The starting design was a 117-residue nanobody set against a Txe/YoeB family addiction module toxin from Actinomycetota. It lay across a face of the target made of helices and a short strand.

Target sequence: MPALTSIFFTHQAIADLEYWGKHNPDRLVKIGQLIDDAMKNPRKGIGLPKPLKYSLEGLWSRRITLEHRLVYSFDKTTLNIIQARHHYEDL

Starting nanobody: QVQLQESGGGLVQAGGSLRLSCAASGSILSISLVGWYRQAPGKQRELVAVITRGGAIYADSVKGRFTISRDNAKNTVYLQMDSLRPEDTAVYYCNAVDSSPGGKAYWGQGTQVTVSS

Predicted complex (target, then binder):
């Protein structure tokens, strides 16, 4: 699969980046690593990427920390960042 | 070590424009996220804009008025601020996230933007 060329952030994802910038900027380091890697290959790489199931089908997750996940989707060109805080079980 | 220096702040009338610069002392090629945050007196720091390798995003309050851009050859990220309003008054901070192994988040010292009515 060719690398993705565009990125979109939901309103929730923007709020999550704001939260991390205020409360724990070191987590932005991991988020940046995960985003860069997902742009290269959204299905494989760092952070234990996995497809989500059931009500979350079509979404993927990668681990930011034990407690927090990067949740995203993608098409042929675009990575869509859905959220970057909390676990996806609350979606 | 990466050091960030913001510049371009100042006093401007409402409706005016400013361009902020965030210059890095080291290479920014490994930097995956560069953001501008702002903090008004008595308020919490808030996100303004972020630029990634895949594109830029903006807080709703600045969408259509502010533009973030990146010049890798100059190791600099810009925030073009147009149609400024008094509520844009704040200290603006540059944040750069180095996504390389062992990389860190870096902050500048901040630059004051004051928009008079």
């Amino acid at each position: 699969m060719p690398a993705l060329t565009s990125i979109f952030f939901t309103h929730q994802a923007i709020a999550d980046l704001e939260y991390w910038g205020k409360h724990n900027p070191d987590r932005l380091v991991k988020i940046g690593q995960l985003i860069d890697d997902a742009m290269k290959n959204p299905r494989k790489g760092i952070g234990l990427p996995k497809p989500l199931k059931y009500s979350l089908e079509g979404l993927w997750s990668r681990r930011i920390t034990l407690e927090h996940r990067l949740v995203y989707s993608f098409d042929k060109t675009t990575l869509n960042i859905i959220q970057a805080r909390h676990h996806y079980e609350d979606l | 070590q990466v050091q960030l220096q913001e510049s371009g702040g100042g006093l401007v009338q409402a409706g005016g424009s400013l361009r902020l610069s965030c210059a890095a002392s080291g290479s920014i090629l490994s930097i995956s996220l560069v953001g501008w945050y702002r903090q008004a007196p008595g308020k919490q720091r808030e996100l303004v804009a972020v630029i990634t390798r895949g594109g830029a995003i903006y807080a709703d309050s600045v969408k259509g008025r502010f533009t973030i851009s990146r010049d890798n050859a100059k190791n600099t990220v810009y925030l073009q601020m147009d149609s400024l309003r008094p509520e844009d008054t704040a200290v603006y901070y540059c944040n750069a996230v180095d996504s390389s192994p062992g990389g860190k988040a870096y902050w500048g010292q901040g630059t004051q933007v004051t928009v008079s009515s």

Residues are numbered sequentially along each chain, without an antibody numbering scheme. The nanobody's CDR2 loop met the target's strand at I7 and F9 and formed a salt bridge to target D36. CDR3 rested on the helix carrying target P25, L28, V29 and Q33, CDR1 touched target G32, and the framework covered target L17, E18, G21 and K22.

All structures and effects on binding described here were computed, not measured. Each round made two swaps in the template, the best nanobody so far, and was compared with it.

## Round 1: positions 53 and 104

The swaps were R to N at position 53 in CDR2 and K to M at position 104 in CDR3. R53 had formed the salt bridge with target D36, while K104 only grazed target V29. The variant was predicted to bind worse and had no reliable pose. Both swaps removed a positive charge, and losing the bridge was a plausible cost.

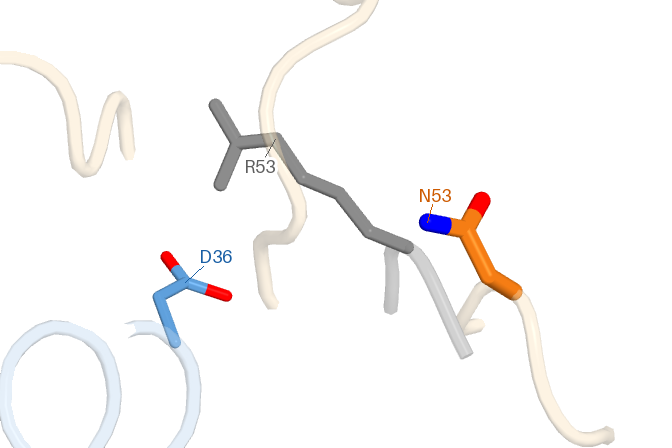
R to N at position 53 near target D36, with the old side chain gray, the new one orange and target residues blue. The close-ups each come from a single predicted structure, whose polar contacts are dashed; the text counts only contacts that most of the models share.

## Round 2: positions 52 and 54

In CDR2, T to V at position 52 came with G to F at position 54. T52 had rested on target F9, and G54 had shared a backbone hydrogen bond with target I7. The modelled interaction got weaker. No convincing pose emerged, so contacts could not show which swap was responsible.

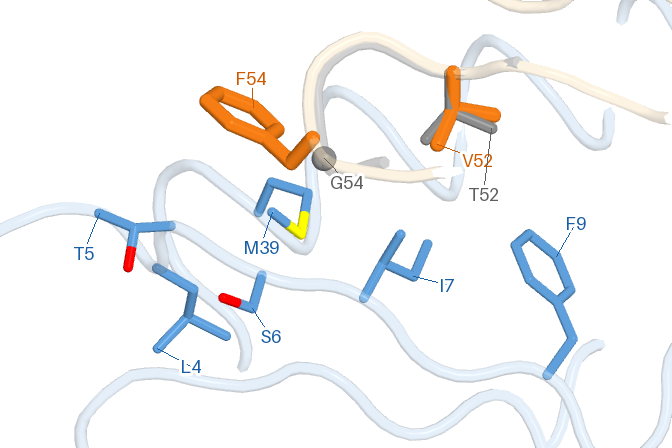
T to V at position 52 and G to F at position 54, near target I7, F9 and M39.

## Round 3: positions 55 and 99

This round combined G to K at position 55, which had brushed target I7, with S to R at position 99. S99 had lain against target Q33, hydrogen bonding to it through the backbone and also to target D36. The result was a poorer predicted binder with an uncertain placement. Arginine may have been too long for serine's close fit.

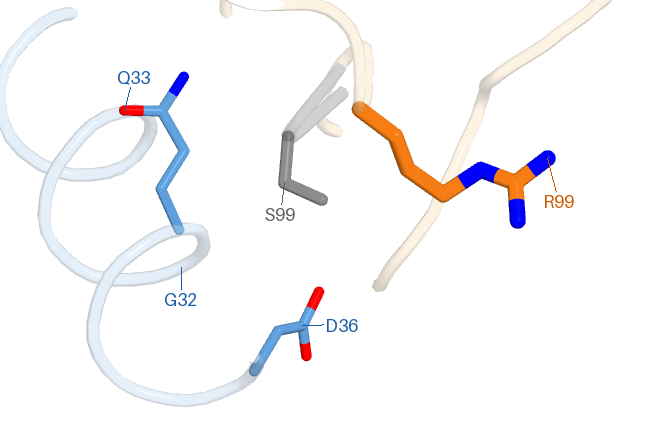
S to R at position 99, overlaid on the template's pose, with target G32, Q33 and D36.

## Round 4: positions 53 and 54

R to Y at position 53 and G to T at position 54 altered the residues bonded to target D36 and I7, respectively. Predicted binding was worse, with no dependable pose. Tyrosine could not supply arginine's charge, which may have contributed.

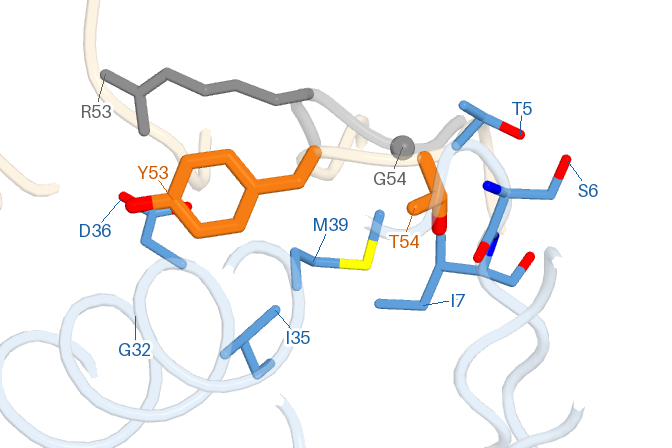
R to Y at position 53 and G to T at position 54, overlaid on the template's pose, near target I7, D36 and M39.

## Round 5: positions 54 and 103

Two glycines changed: G to S at position 54, backbone partner of target I7, and G to V at position 103, at the fringe of target V29. The variant was a poorer predicted binder and could not be placed with confidence. Glycine permits unusual backbone angles, so either loop may have been strained.

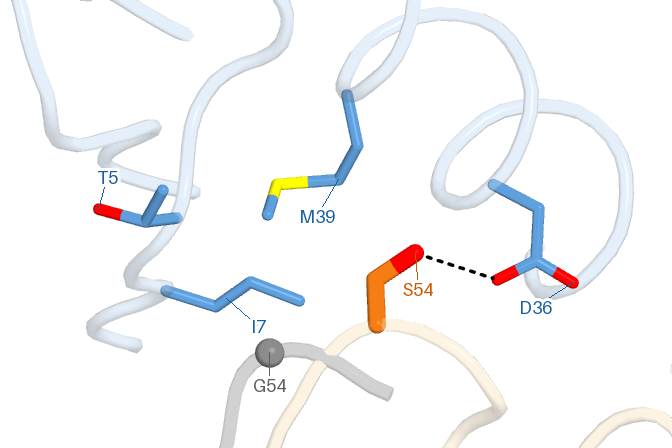
G to S at position 54, with target T5, I7, D36 and M39.

## Round 6: positions 54 and 104

G to F at position 54 was paired with K to R at position 104. The glycine had bonded to target I7's backbone, and the lysine had skimmed target V29. This design was predicted to bind far better and became the template.

F54 packed against target I7 and M39, nonpolar partners suited to its ring. R104 lightly touched target V29 and the acidic D26, while binder L33 left target G32. Since F54 had also appeared in round 2, its effect presumably depended on the accompanying swap.

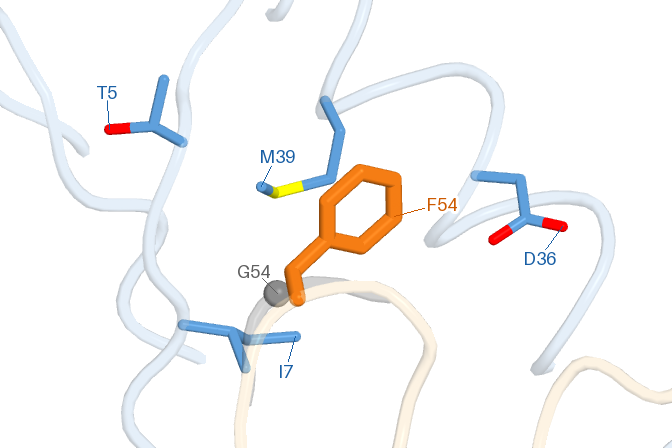
G to F at position 54, with target T5, I7, D36 and M39.

## Round 7: positions 53 and 97

R to G at position 53 accompanied V to R at position 97. R53 had paired with target D36, and V97 had sat on target L28 and V29. The modelled interaction got much weaker, leaving no trustworthy pose. Removing a salt bridge and putting a charge on a nonpolar patch could each have hurt.

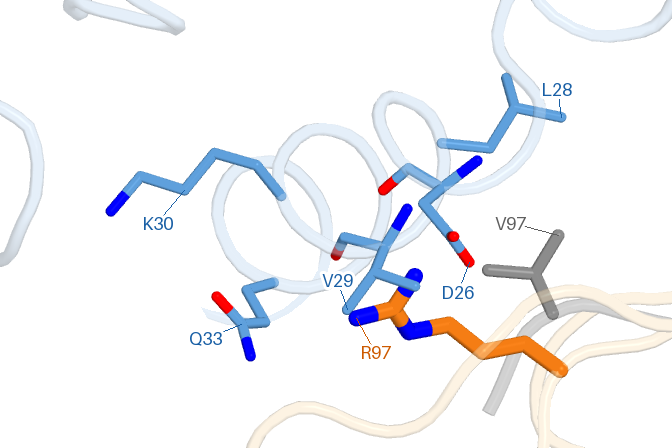
V to R at position 97, overlaid on the template's pose, near target L28 and V29.

## Round 8: positions 57 and 97

The swaps were I to G at position 57, which had leaned on target F9, and V to A at position 97, on target L28 and V29. The outcome was a far better predicted binder, and both were carried forward.

A97 kept both contacts, while G57 only brushed target F9 and I14. Binder V50 now packed on target F9 and L17, and binder L33 on target L28, though binder S99 stopped packing on target Q33. Smaller side chains may have let the surfaces settle closer.

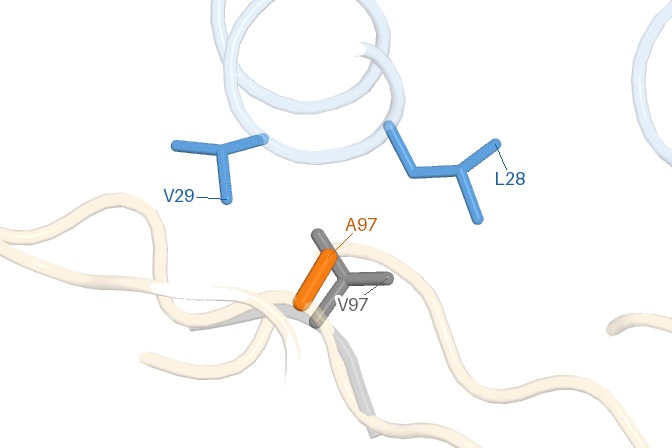
V to A at position 97, with target L28 and V29.

## Round 9: positions 55 and 57

G to L at position 55 came with G to E at position 57. The first glycine had grazed target I7, the second target F9 and I14. Predicted binding became much worse. L55 met target S6 and E57 lay on target F9 and I14, but binder F54 lost target I7. The added bulk may have displaced CDR2, with a charge against nonpolar residues besides.

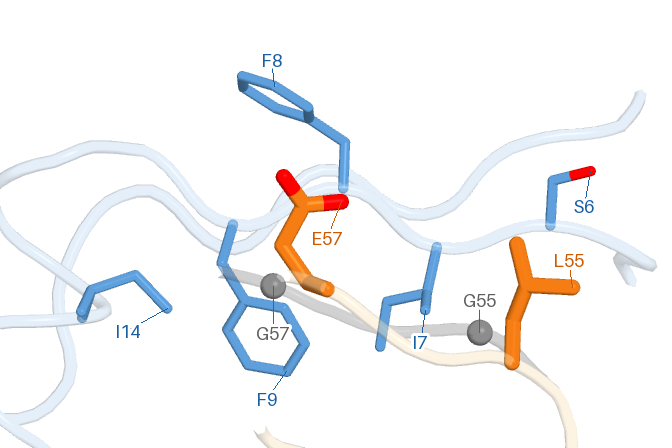
G to L at position 55 and G to E at position 57, near target S6, I7, F9 and I14.

## Round 10: positions 33 and 103

L to H at position 33 in CDR1 was combined with G to Y at position 103. L33 had packed on target L28, I31 and G32, while G103 skimmed target V29. The variant was predicted to bind far worse and docked differently. H33 lay on target F9 and L17, and Y103 on target F9, H11 and I14, with hydrogen bonds to F9 and H11. These contacts apparently did not replace the former interface.

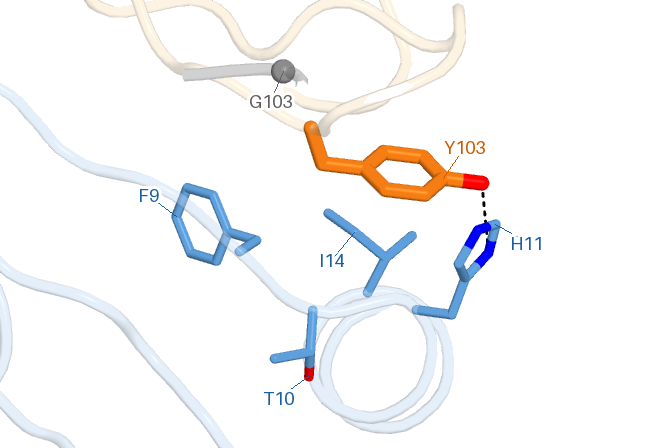
G to Y at position 103, with the template overlaid on the variant's pose, beside target F9, T10, H11 and I14.

## Round 11: positions 57 and 95

The swaps were G to D at position 57 and N to L at position 95. G57 had only brushed target F9 and I14, as N95 had target P25 and L28. The modelled interaction got stronger, and this design became the template.

D57 packed on target F9 and hydrogen bonded to its backbone, perhaps an easier reach for aspartate than for the longer glutamate. L95 packed on target P25 and L28, a good nonpolar match. Binder Y37 and L47 gained contact with target E18 and I14, respectively, while binder L33 left target L28.

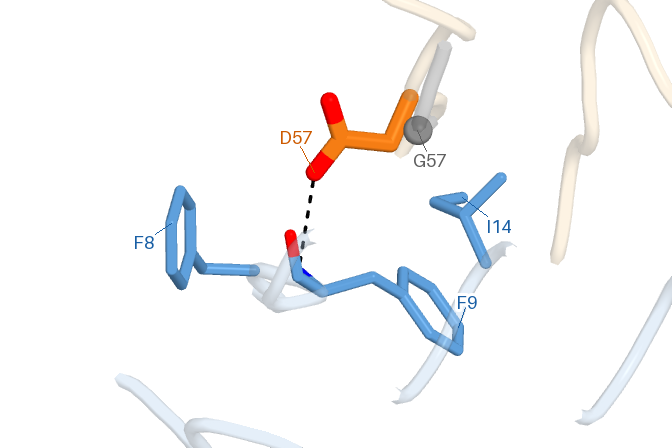
G to D at position 57, with target F8, F9 and I14.

## Round 12: positions 53 and 99

R to T at position 53 joined S to D at position 99. R53 had bridged to target D36, and S99's backbone had bonded to target Q33. This was a much poorer predicted binder. The pose shifted, neither new residue held a contact, and binder F54 lost target I7. Removing a positive charge and adding a negative one near the target's D36 probably disfavored the fit.

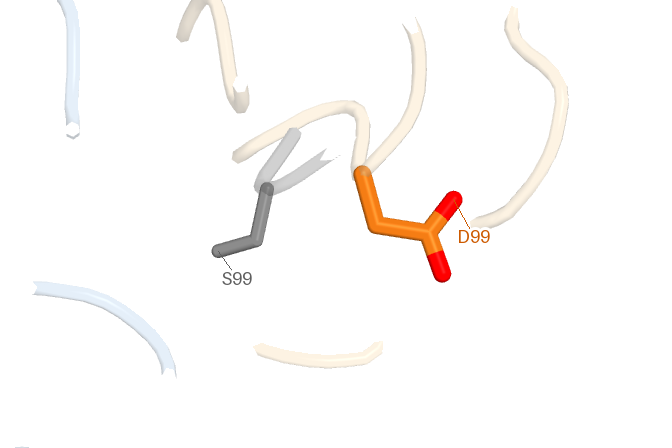
S to D at position 99, with the template overlaid on the variant's pose and no target residue close enough to draw.

## Round 13: positions 52 and 99

T to K at position 52 and S to R at position 99 replaced the residues touching target F9 and Q33, respectively. Predicted binding fell sharply, and the pose was unreliable. Long, charged side chains may have crowded both sites.

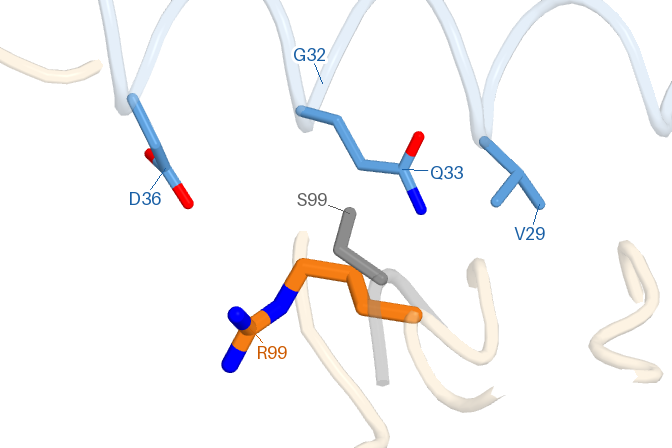
S to R at position 99, overlaid on the template's pose, near target G32, Q33 and D36.

## Round 14: positions 52 and 57

T to E at position 52 came with D to V at position 57. Both old residues had packed on target F9, and D57 had also bonded to its backbone. The variant was predicted to bind worse.

E52 touched target I7 and I35 but approached the like-charged target D36. V57 packed on target F9 and I14 without the hydrogen bond. Binder F54 slid from target I7 toward T5 and S6, and binder V50 lost target F9. Repulsion and the missing bond were both plausible costs.

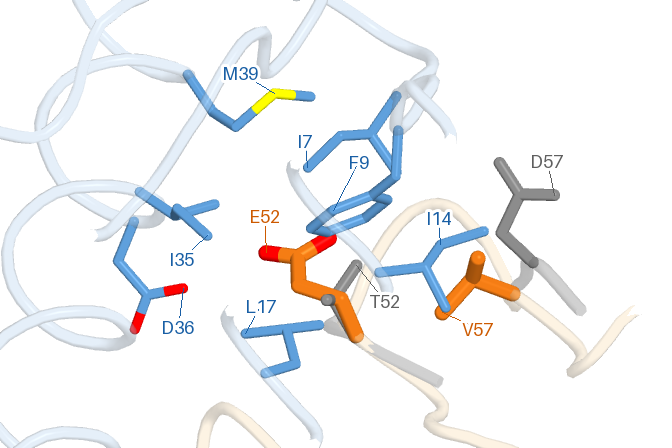
T to E at position 52 and D to V at position 57, near target I7, F9, I14, I35 and D36.

## Round 15: positions 97 and 99

In CDR3, A to R at position 97 accompanied S to L at position 99. A97 had rested on target L28 and V29, and S99 had bonded to target Q33. The modelled interaction weakened greatly, with no credible pose. The target's helix likely left too little room for the larger side chains.

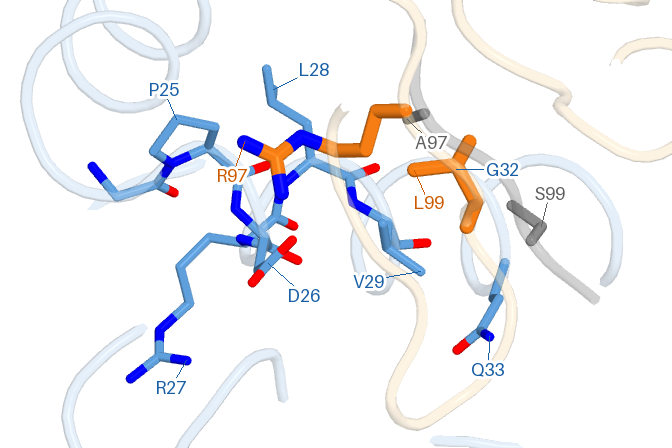
A to R at position 97 and S to L at position 99, overlaid on the template's pose, near target L28, V29 and Q33.

## Round 16: positions 54 and 95

F to G at position 54 and L to N at position 95 restored two starting residues. F54 had packed on target I7, D36 and M39, and L95 on target P25 and L28. The variant was a far poorer predicted binder. G54 only grazed target T5, S6 and M39, and N95 only grazed target P25 and L28. Lost nonpolar packing at either site could explain the drop.

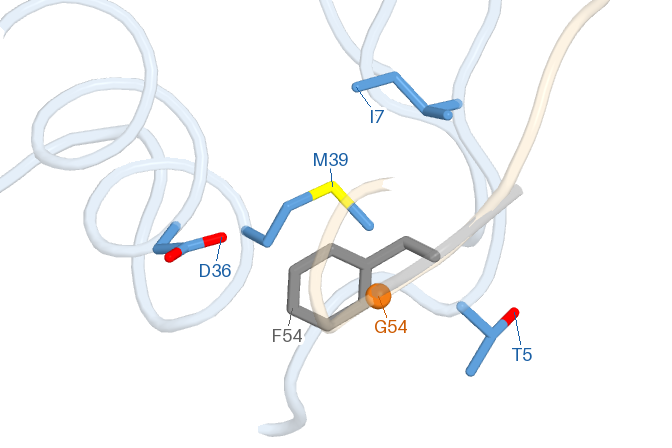
F to G at position 54, with target T5, I7, D36 and M39.

## Round 17: positions 28 and 54

I to S at position 28, which had made no lasting target contact, was paired with F to G at position 54, on target I7, D36 and M39. Predicted binding was about the same, and the template stayed.

S28 also stood clear of the target, and G54 touched it only lightly. Binder T52 moved from target F9 to I35, and binder S99 traded its hydrogen bond to target Q33 for packing. Unless S28 compensated indirectly, this suggested that F54 was dispensable here and that round 16 mainly reflected losing L95.

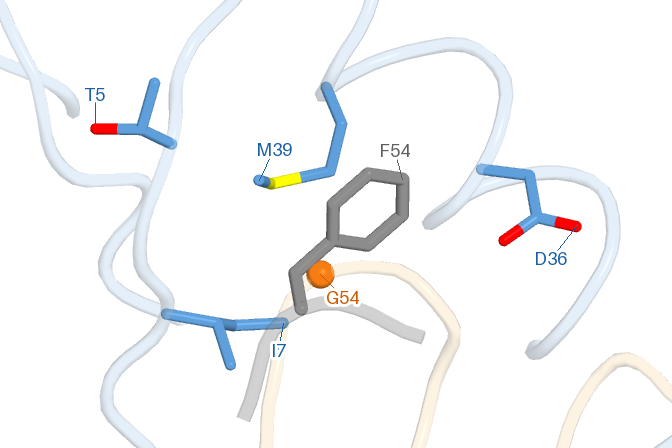
F to G at position 54, beside target T5, I7, D36 and M39.

## Round 18: positions 57 and 99

D to S at position 57 and S to N at position 99 changed the residues hydrogen bonded to target F9 and Q33, respectively. The design was predicted to bind much worse and took another pose. S57 now packed on target L28 and V29 and bonded to the backbone of target P25 and V29, while N99 held no contact. Disturbing both anchors may have undone the earlier arrangement.

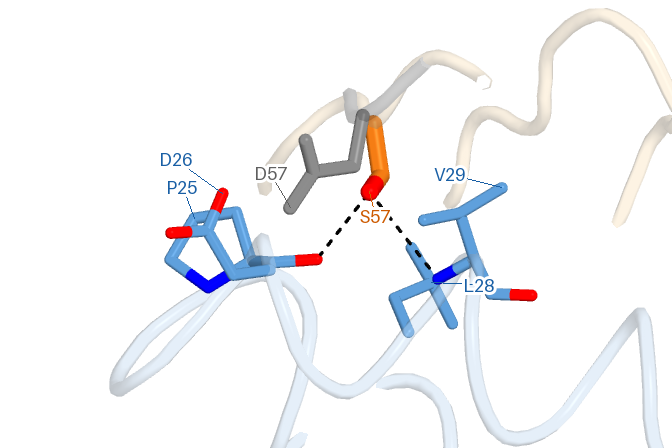
D to S at position 57, with the template overlaid on the variant's pose, beside target P25, D26, L28 and V29.

## Round 19: positions 54 and 99

F to L at position 54 came with S to V at position 99. F54 had covered target I7, D36 and M39, and S99 had bonded to target Q33. The modelled interaction was essentially unchanged, so the template was kept. L54 packed on target L4 through I7, M39 and L79, and V99 on target Q33, while binder L47 lost target I14. Leucine probably preserved the nonpolar fit, and valine seemed compact enough for its site.

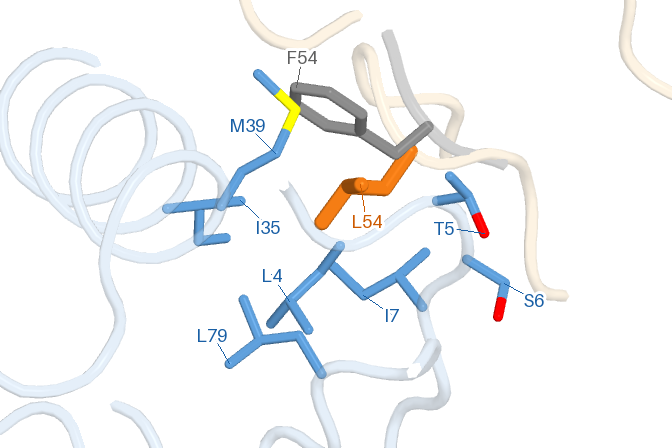
F to L at position 54, near target L4, I7, M39 and L79.

## The resulting design

The best design came from round 11 and was predicted to bind far better than the start, with a confidently modelled interface. It carried F54, D57, L95, A97 and R104.

Final nanobody: QVQLQESGGGLVQAGGSLRLSCAASGSILSISLVGWYRQAPGKQRELVAVITRFGADYADSVKGRFTISRDNAKNTVYLQMDSLRPEDTAVYYCLAADSSPGGRAYWGQGTQVTVSS

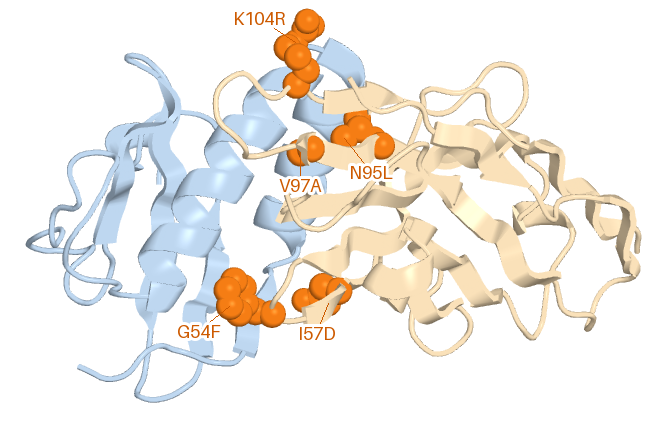
The whole final complex, with the target pale blue, the binder pale orange and side chains that differ from the start as orange spheres.

Because swaps came in pairs, individual credit remained an inference. In CDR3, the predictions favored nonpolar packing on target P25, L28 and V29, with leucine at binder position 95 and a small alanine at 97. They also favored a compact serine or valine at 99, against target Q33.

The favored charges complemented the target's acids. Binder R53 paired with target D36, and every variant replacing it was predicted to bind worse. Binder R104 paired with target D26 in the final model.

Along the target's strand, the predictions favored binder V50 and T52 on target F9, with a short aspartate at 57 reaching its backbone. Phenylalanine or leucine at binder position 54 suited target I7 and M39, though glycine was tolerated once. The unaltered framework residues Y37 and L47 covered target I14, L17, E18 and G21.

The predictions argued against arginine at binder positions 97 and 99, acidic residues near target D36, long charged side chains at binder position 52, and added bulk at binder positions 55 and 103.